# Mutations at the interface of an antibody Fv with a SLOG family protein

The target was a SLOG family protein from Antarcticirhabdus aurantiaca, possibly a single domain of it: MVIFKRVLVCGSDRLGDWQGIFDALDALAAQFYEEATQLGAATHIIIIHEGRGRGVGGYADGWAVANRASVDEYPSEWMPAGTARNKRIFELAQPDVVLAFSCDSRCLHMVSLARKAGIAVHVLAASGRKRPQRRGRQQHRS

The starting binder was an antibody Fv: VH: DVQLQESGPGLVKPSQSLSLTCSVTGYSISRLGMWNWIRQFPGNKLEWMGYIFWDGETGYNPSLKNRVSITRDTSKNQFFLKLNSVTAEDTARYYCTRIRVRSSYWGQGTLVTVSA VL: DIVMTQSQKFMSTSVGDRVSITCKASQNVRRLLAWYQQKPGQSPKLLIYSATNRQTGVPDRFTGSGSGTDFTLTINNMKSEDLADYFCQQLYSLPVTFGAGTKLELK

A model of the two together, with the target as the first chain:
């Protein structure tokens, strides 16, 4: 039995923290593998992003290649435009979880759609100025 | 379990309007969703006609040259197709659908014949 | 509009055969490609989503392959219940578009 996990990755193209994105995806993948093992199942991960040249999509795509995950890409030239675009992506892609990094207004709209649907959302804060990472943890205790 | 069912007249005269109803059960059309009309011509060609979102926003296939409108009545959990100025080329089986990447829901389809 | 071309309108086959149905997109549709089966008097039924993934309840003799512009639906060990029309569909852009279909027939 294979369990599919669909991870929508969105966020500002100002985000420079590819390691933060990879760490978050690694943690989610580990959680998914653990959950599937308890059910006697394997996991297949599908990364959903808005294109390699928009926001964090390139980093998410790179993670997918490195981890043998599938990719569902929805580039910026995709129709329809505006808020209808996000609604169609969400409807089609059916994410199980949303990872949001340094959200702009489009990413915040996607987060809103996910929360309204009861889908897990992880918003990873980052400013236009990236803070130095201390000892590899956002908390110095668990 | 989501189910869709089309209804409406099976015979329409040329130059008149085609009007169809999609009745949805098992899911509220006011919840997140994109609801479509698709038709299938004699010879099996499928054509997507347009959508209505859960919040009422619509979009249409440009090939229909603004003859199409899609509306809804959320209190009855129904959405509607209107196609104006029909000709014999509009004879087709009309489906209401919800199409997602991992799931696809289709009504049984209703045949509409445009004939004098 | 993205044109979906199924060059094989009809295919004659026998029970037990391996059958391959092709679909070509006029533009890159990534993996947003679906395969549908339609039997007489029925609505289309989703078989394969995201180019390669079988829908729940679809036998493993059905496999999808390809990405981008060139896609294939393969039926291994064809059975009489597999006689139907098969359509590809892209979900990459609006309007959603379909191939013209491939009809499987017994020899």
């Amino acid at each position: 039995m294979v369990i599919f996990k669909r991870v929508l990755v969105c966020g500002s193209d100002r985000l420079g923290d590819w390691q933060g994105i990879f760490d978050a995806l690694d943690a989610l993948a580990a959680q998914f593998y653990e959950e599937a093992t308890q059910l006697g199942a394997a996991t297949h991960i599908i990364i959903i992003h808005e294109g390699r040249g928009r926001g964090v999509g390139g980093y998410a795509d790179g993670w997918a290649v490195a981890n043998r995950a599938s990719v569902d890409e929805y580039p910026s030239e995709w129709m329809p435009a505006g808020t209808a675009r996000n609604k169609r992506i969400f409807e089609l892609a059916q994410p199980d979880v949303v990872l949001a990094f340094s959200c702009d207004s489009r990413c915040l709209h996607m987060v809103s759609l996910a929360r309204k649907a009861g889908i897990a959302v992880h918003v990873l804060a980052a400013s236009g100025r990236k803070r130095p990472q201390r000892r590899g943890r956002q908390q110095h205790r668990s | 379990d989501v189910q869709l069912q089309e209804s409406g007249p099976g015979l329409v005269k040329p130059s008149q309007s085609l009007s169809l109803t999609c009745s949805v059960t098992g899911y509220s059309i006011s919840r997140l969703g994109m609801w479509n009309w698709i038709r299938q011509f004699p010879g099996n060609k499928l054509e997507w006609m347009g959508y209505i979102f859960w919040d009422g926003e619509t979009g249409y296939n440009p090939s229909l040259k603004n003859r199409v409108s899609i509306t809804r009545d959320t209190s009855k959990n129904q959405f509607f197709l209107k196609l104006n100025s029909v000709t014999a080329e509009d004879t087709a089986r009309y489906y209401c659908t919800r199409i997602r990447v991992r799931s696809s829901y289709w009504g049984q389809g209703t045949l509409v014949t445009v004939s004098a | 509009d993205i044109v979906m071309t199924q060059s094989q309108k009809f295919m004659s086959t026998s029970v037990g055969d391996r059958v391959s149905i092709t679909c070509k997109a006029s533009q890159n549709v990534r993996r947003l490609l679906a395969w549908y089966q339609q039997k007489p008097g029925q609505s289309p039924k989703l078989l394969i989503y995201s180019a390669t993934n079988r829908q729940t309840g679809v036998p493993d003799r059905f496999t999808g392959s390809g990405s981008g512009t060139d896609f294939t639906l393969t039926i291994n060990n064809m059975k009489s219940e597999d006689l139907a029309d098969y359509f590809c569909q892209q979900l990459y852009s609006l309007p959603v578009t379909f191939g013209a279909g491939t009809k499987l027939e017994l020899k």

The site centered on a helical stretch of the target bearing K87, R88, E91 and L92. Around it lay the helix residues L113, K116 and A117, a strand carrying D72, E73 and Y74, and the aromatic W78. Binder residues are labeled heavy-chain or light-chain and numbered sequentially along each chain; unlabeled residues belong to the target. Every structure and binding outcome described here was computed, and none was measured.

1. Heavy-chain L32->I altered a CDR-H1 leucine that rested against target F90 and A117. Predicted binding was reduced relative to the starting design. The mutant could not be placed reliably on the target, possibly because branching nearer the backbone suited this nonpolar patch less well.

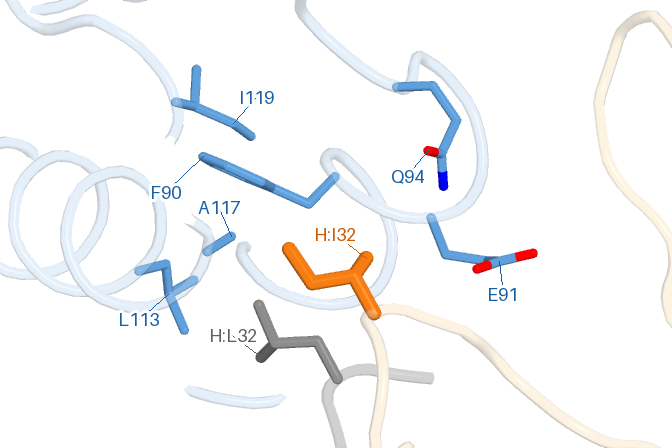
Heavy-chain L32->I is shown near target F90, L113 and A117, with the old side chain gray, the new one orange and target residues blue. In every panel, a dashed line is a polar contact in that particular model; the discussion ignores those that don't recur across predictions.

2. Heavy-chain Y51->H/R98->K changed a CDR-H2 tyrosine that grazed P80 and A84, and a CDR-H3 arginine that formed a salt bridge with E91. The pair was computed to be unfavorable, and no dependable complex emerged. Lysine kept the charge but may have lacked the reach of arginine, although this mutant could not separate the two mutations.

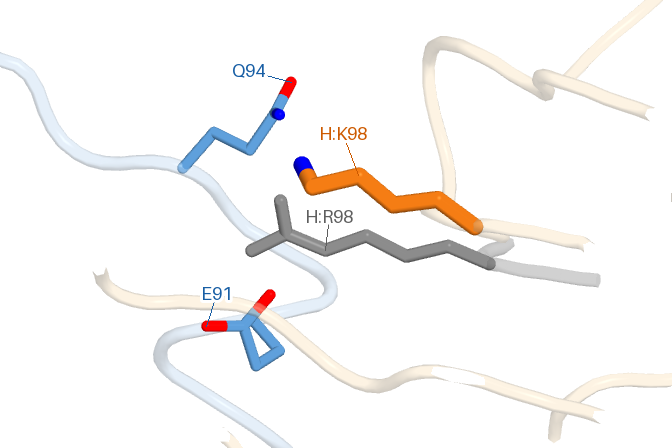
Heavy-chain R98->K is shown with target E91 and Q94.

3. Heavy-chain G33->R put a long, positive side chain on a CDR-H1 position that lay at the margin of E91. The mutant was inferior to the starting design by the score, and its binding mode was uncertain. Despite the nearby negative charge, there may have been no room for arginine, or the loop may have needed the backbone freedom of glycine.

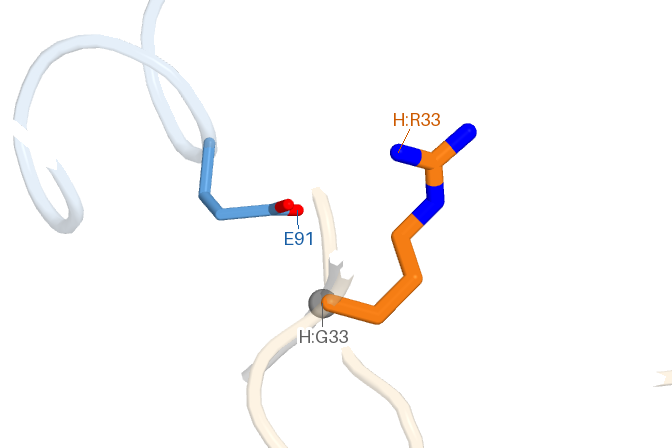
Heavy-chain G33->R is shown beside target E91.

4. Heavy-chain R100->Y replaced a CDR-H3 arginine that lay against E91 and Q94, holding E91 through both a salt bridge and a hydrogen bond to its backbone. Predicted affinity was lower, so the starting design remained the running best. New contacts could not be assigned, but an uncharged ring cannot form a salt bridge, which probably contributed to the loss.

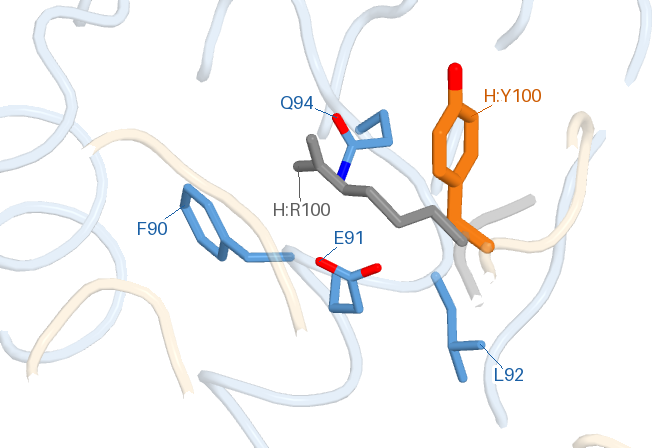
Heavy-chain R100->Y is shown with target F90, E91, L92 and Q94.

5. Light-chain Y92->G removed a CDR-L3 tyrosine that packed against P75 and W78 and made a backbone hydrogen bond to W78. Predicted binding was greatly improved, and the mutant became the running best. The glycine backbone bonded to R88 instead. Elsewhere, heavy-chain E57 gained packing with A84 and heavy-chain V101 with A93, while heavy-chain L32 exchanged F90 for K116. These scattered changes suggested that removing the ring let the whole Fv settle differently against the helices.

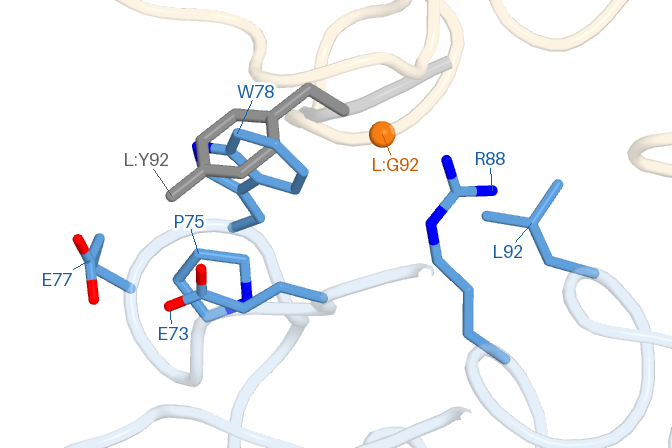
Light-chain Y92->G is shown with target P75, W78 and R88.

6. Heavy-chain F53->Y/E57->L changed two CDR-H2 residues: the phenylalanine lay across A84, K87 and R88, and the glutamate touched A84 and paired with the charge of K87. The combination was expected to hurt binding severely, and it gave no trustworthy model of the complex. Loss of the salt bridge, a poorly accommodated hydroxyl, or both could have been responsible.

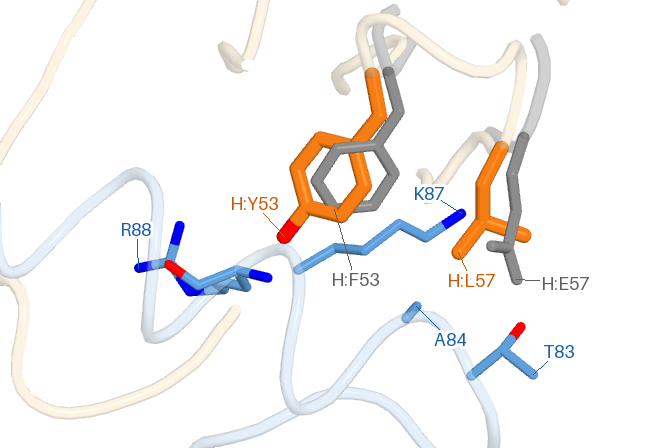
Heavy-chain F53->Y/E57->L is overlaid on the earlier design's pose near target A84, K87 and R88.

7. Heavy-chain F53->I/light-chain S93->T altered the same phenylalanine and a CDR-L3 serine that contacted W78. Predicted affinity fell far below that of the running best, and the interface was unresolved. Isoleucine may have covered the stems of K87 and R88 less well than a flat ring, though the extra methyl of threonine could also have crowded W78.

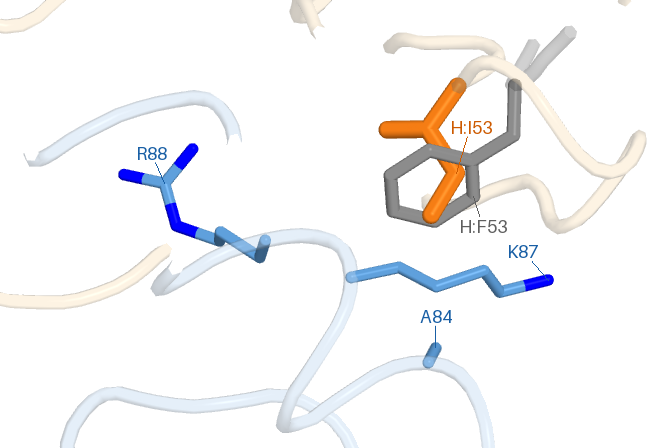
Heavy-chain F53->I is overlaid on the earlier design's pose beside target A84, K87 and R88.

8. Heavy-chain E57->D/light-chain R31->K conserved both charges. The glutamate had contacted A84 and K87, while the CDR-L1 arginine had formed a salt bridge with D72 and a hydrogen bond to the V71 backbone. Predicted binding was essentially unchanged, and neither mutation was carried forward. Aspartate kept the K87 salt bridge but left A84, and lysine found no stable partner. Heavy-chain V101 also lost A93 and Q94, and light-chain R30 lost its packing with E73. The contacts did not explain why these losses cost so little.

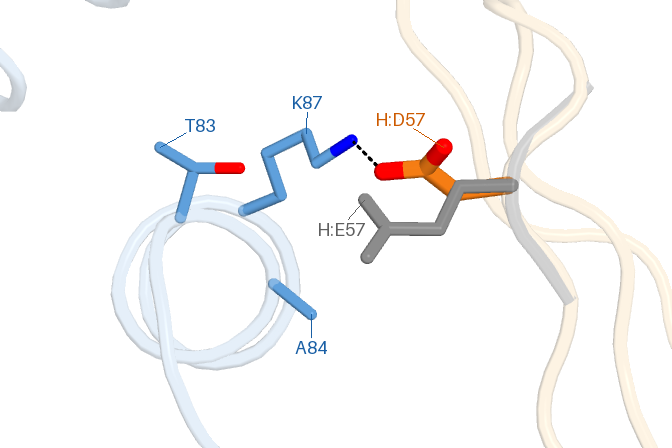
Heavy-chain E57->D is shown with target T83, A84 and K87.

9. Light-chain L91->F enlarged a CDR-L3 leucine that sat against target L92 and hydrogen-bonded through its backbone to R88. The mutation was computed to be highly unfavorable, leaving the position of the Fv in doubt. Since both side chains are hydrophobic, size or shape was the likelier cause.

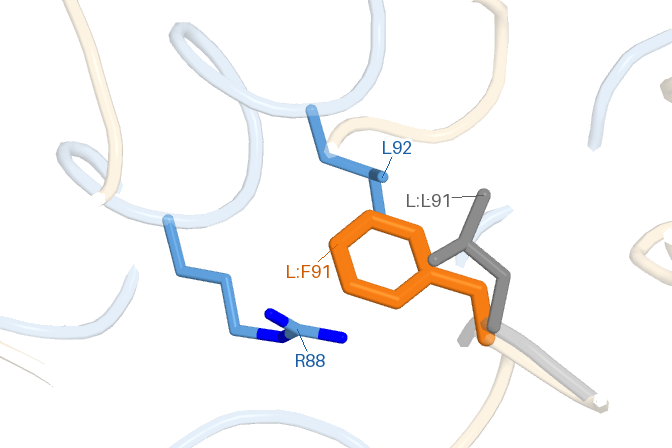
Light-chain L91->F is overlaid on the earlier design's pose near target R88 and L92.

10. Heavy-chain R98->K, now made alone, again replaced one of the arginines paired with E91. The mutant was far inferior by the score and had no well-defined bound arrangement. Positive charge was apparently insufficient here, and the length and forked hydrogen-bonding group of arginine probably mattered.

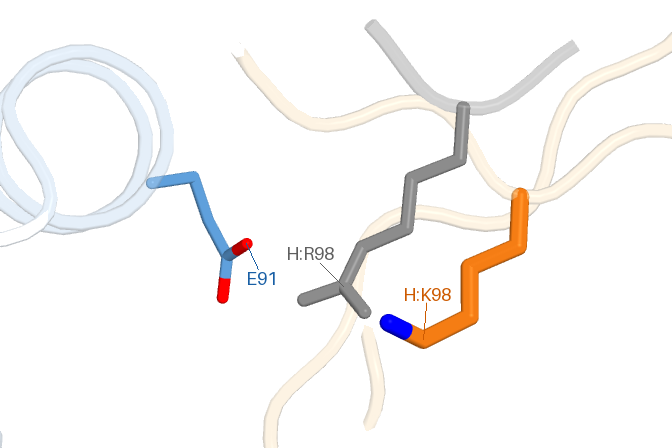
Heavy-chain R98->K is shown beside target E91.

11. Light-chain V29->M/L94->F enlarged a CDR-L1 valine that only brushed W78 and a CDR-L3 leucine that contacted P80 and R88. Predicted affinity was higher, and both mutations entered the running best. Methionine packed against W78, and phenylalanine against M79, R88 and L92. Heavy-chain Y51 gained packing and a hydrogen bond with R88, and heavy-chain R100 bonded to the F90 backbone. In exchange, heavy-chain M34 lost R88, and heavy-chain V101 lost its L92 packing and Q94 hydrogen bond. Fuller coverage of nonpolar surface was a plausible explanation, but neither mutation could be credited alone.

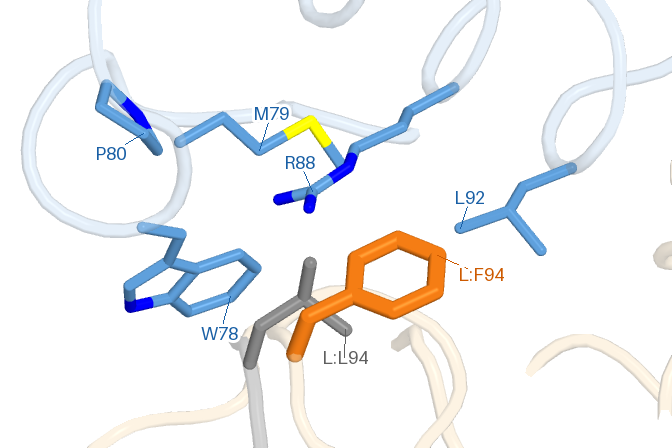
Light-chain L94->F is shown among target M79, P80, R88 and L92.

12. Heavy-chain R100->K/light-chain L91->Y replaced the arginine that engaged F90, E91 and Q94, and the leucine beside target L92. Predicted binding was sharply reduced, with no reliable contacts to inspect. Either mutation could have done the damage: lysine is less able to bridge several acceptors, and an aromatic ring had already fared badly at light-chain position 91.

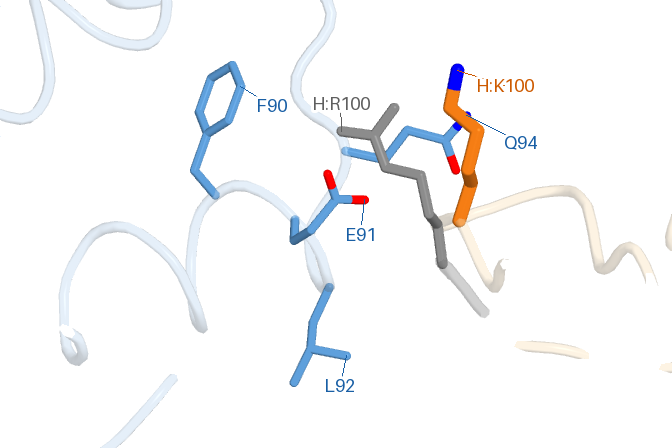
Heavy-chain R100->K is overlaid on the earlier design's pose near target F90, E91 and Q94.

13. Heavy-chain E57->L/light-chain F94->Y changed the glutamate, which by now hydrogen-bonded to T83 as well as contacting A84 and K87, and the phenylalanine set among M79, R88 and L92. Together they were expected to hurt binding greatly, and the complex could not be modeled with confidence. Both mutants with this leucine had fared badly whereas the one with aspartate had not, consistent with a need for negative charge near K87. However, each had also added a hydroxyl to an interface ring, so the cause remained ambiguous.

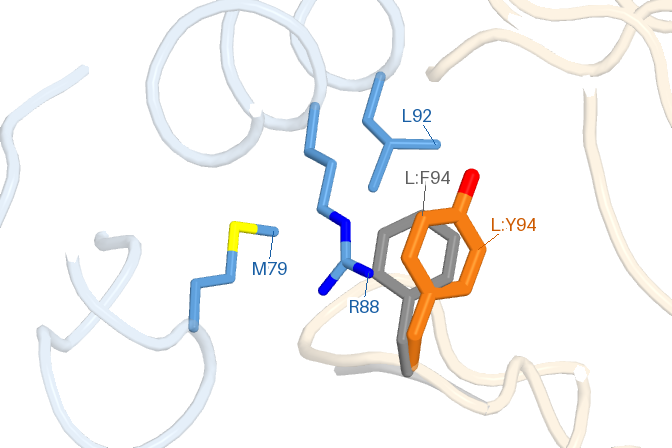
Light-chain F94->Y is overlaid on the earlier design's pose beside target M79, R88 and L92.

14. Light-chain R31->E reversed the charge of the CDR-L1 residue paired with D72. Predicted affinity was much lower, and no convincing orientation was found. Because the mutant with lysine here had lost the same salt bridge at little cost, repulsion from D72 and E73 seemed a better explanation than the missing bond alone.

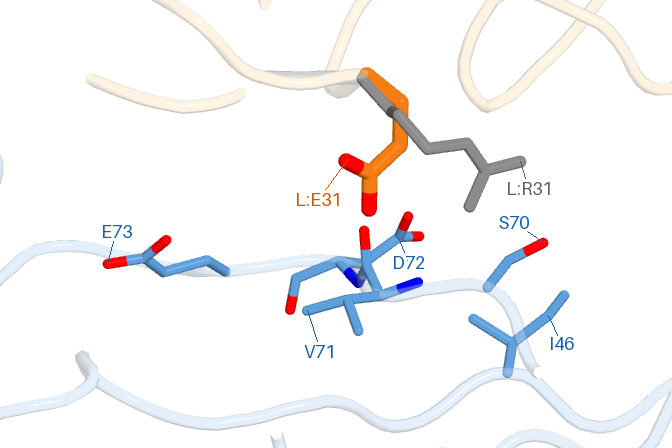
Light-chain R31->E is overlaid on the earlier design's pose near target V71, D72 and E73.

15. Light-chain L91->Q/G92->Y made the residue against target L92 polar and restored tyrosine where glycine lay loosely near Y74, W78, M79 and L92. The result was computed to be strongly unfavorable, and its contacts were indeterminate. This agreed with the earlier benefit of removing the tyrosine, although burying an amide against a leucine may also have been costly.

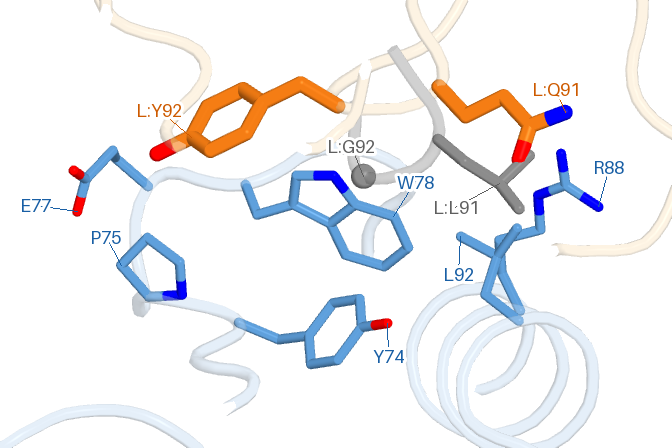
Light-chain L91->Q/G92->Y is shown with target Y74, W78, R88 and L92.

16. Heavy-chain L32->I recurred in a design where the leucine nestled against L113, K116 and A117. By the score it was far inferior to the running best, and once more its placement was unreliable. Two losses in different backgrounds suggested that this position depended on the shape of leucine as well as its hydrophobicity.

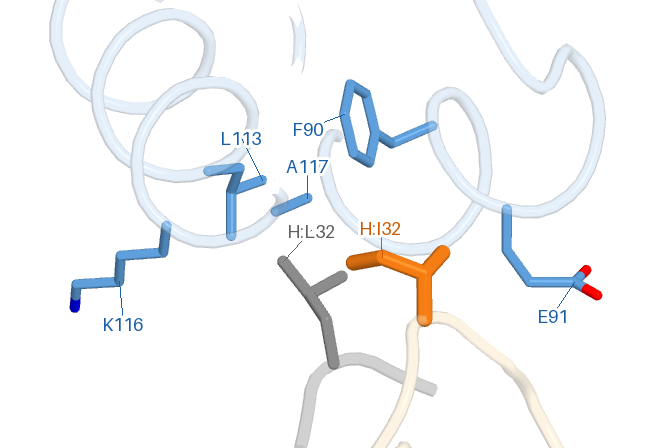
Heavy-chain L32->I is shown with target L113, K116 and A117.

17. Heavy-chain S103->N/light-chain M29->V lengthened a CDR-H3 serine that scarcely reached Q94 and reverted the methionine lying against W78. The pair was expected to help binding and was retained. Asparagine formed a hydrogen bond with Q94, while valine again made only marginal contact with W78. The new bond was a plausible source of the gain, but the mutations were not tested separately. The methionine contact at least appeared dispensable.

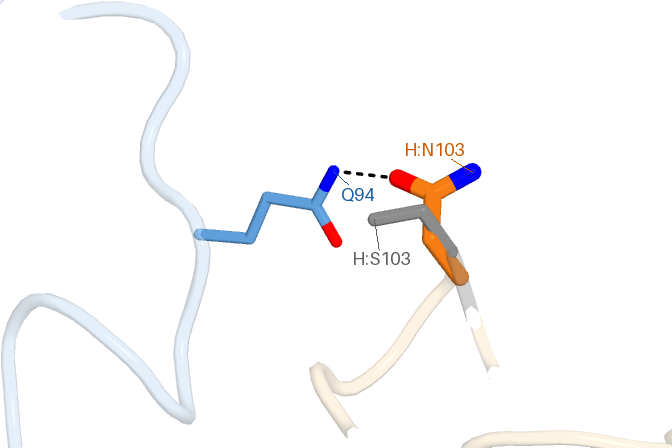
Heavy-chain S103->N is shown beside target Q94.

The best design overall carried heavy-chain S103->N and light-chain Y92->G/L94->F. Its interface was modeled with confidence, and its predicted binding was far better than at the start.

Its sequence was: VH: DVQLQESGPGLVKPSQSLSLTCSVTGYSISRLGMWNWIRQFPGNKLEWMGYIFWDGETGYNPSLKNRVSITRDTSKNQFFLKLNSVTAEDTARYYCTRIRVRNSYWGQGTLVTVSA VL: DIVMTQSQKFMSTSVGDRVSITCKASQNVRRLLAWYQQKPGQSPKLLIYSATNRQTGVPDRFTGSGSGTDFTLTINNMKSEDLADYFCQQLGSFPVTFGAGTKLELK

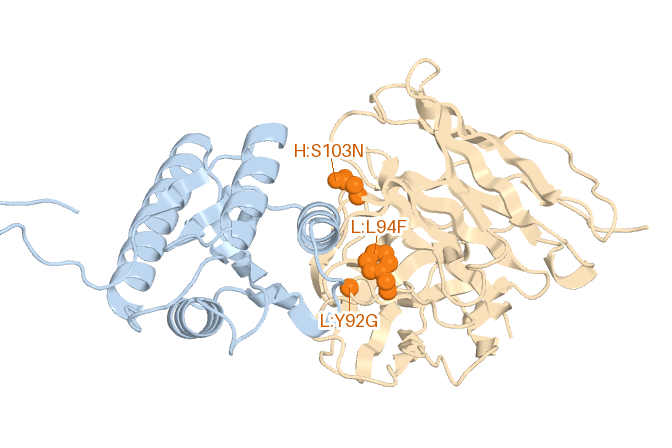
The final complex is shown with the target pale blue, the binder pale orange and the side chains that differ from the start as orange spheres.

Taken together, the predictions favored a binder that surrounded target E91 with arginines at heavy-chain positions 98 and 100. In the best model, K87 was met by the acidic heavy-chain D55 and E57 and the aromatic heavy-chain F53 and W54, while heavy-chain Y51 and light-chain F94 lay against R88. Leucine was favored at heavy-chain position 32, facing L113 and A117, and at light-chain position 91, facing L92. Glycine at light-chain position 92 gave the clearest single gain, and an amide at heavy-chain position 103, within reach of Q94, accompanied a further one.

The predictions disfavored isoleucine at heavy-chain position 32, arginine in place of heavy-chain G33, replacement of either arginine paired with E91, aromatic rings at light-chain positions 91 and 92, and negative charge opposite D72. Mutants that made heavy-chain E57 nonpolar or altered heavy-chain F53 or light-chain F94 also fared badly, though always as double mutants. Preserving charge or hydrophobicity was often not enough at this site, where predicted binding appeared to depend on side-chain shape and reach as well.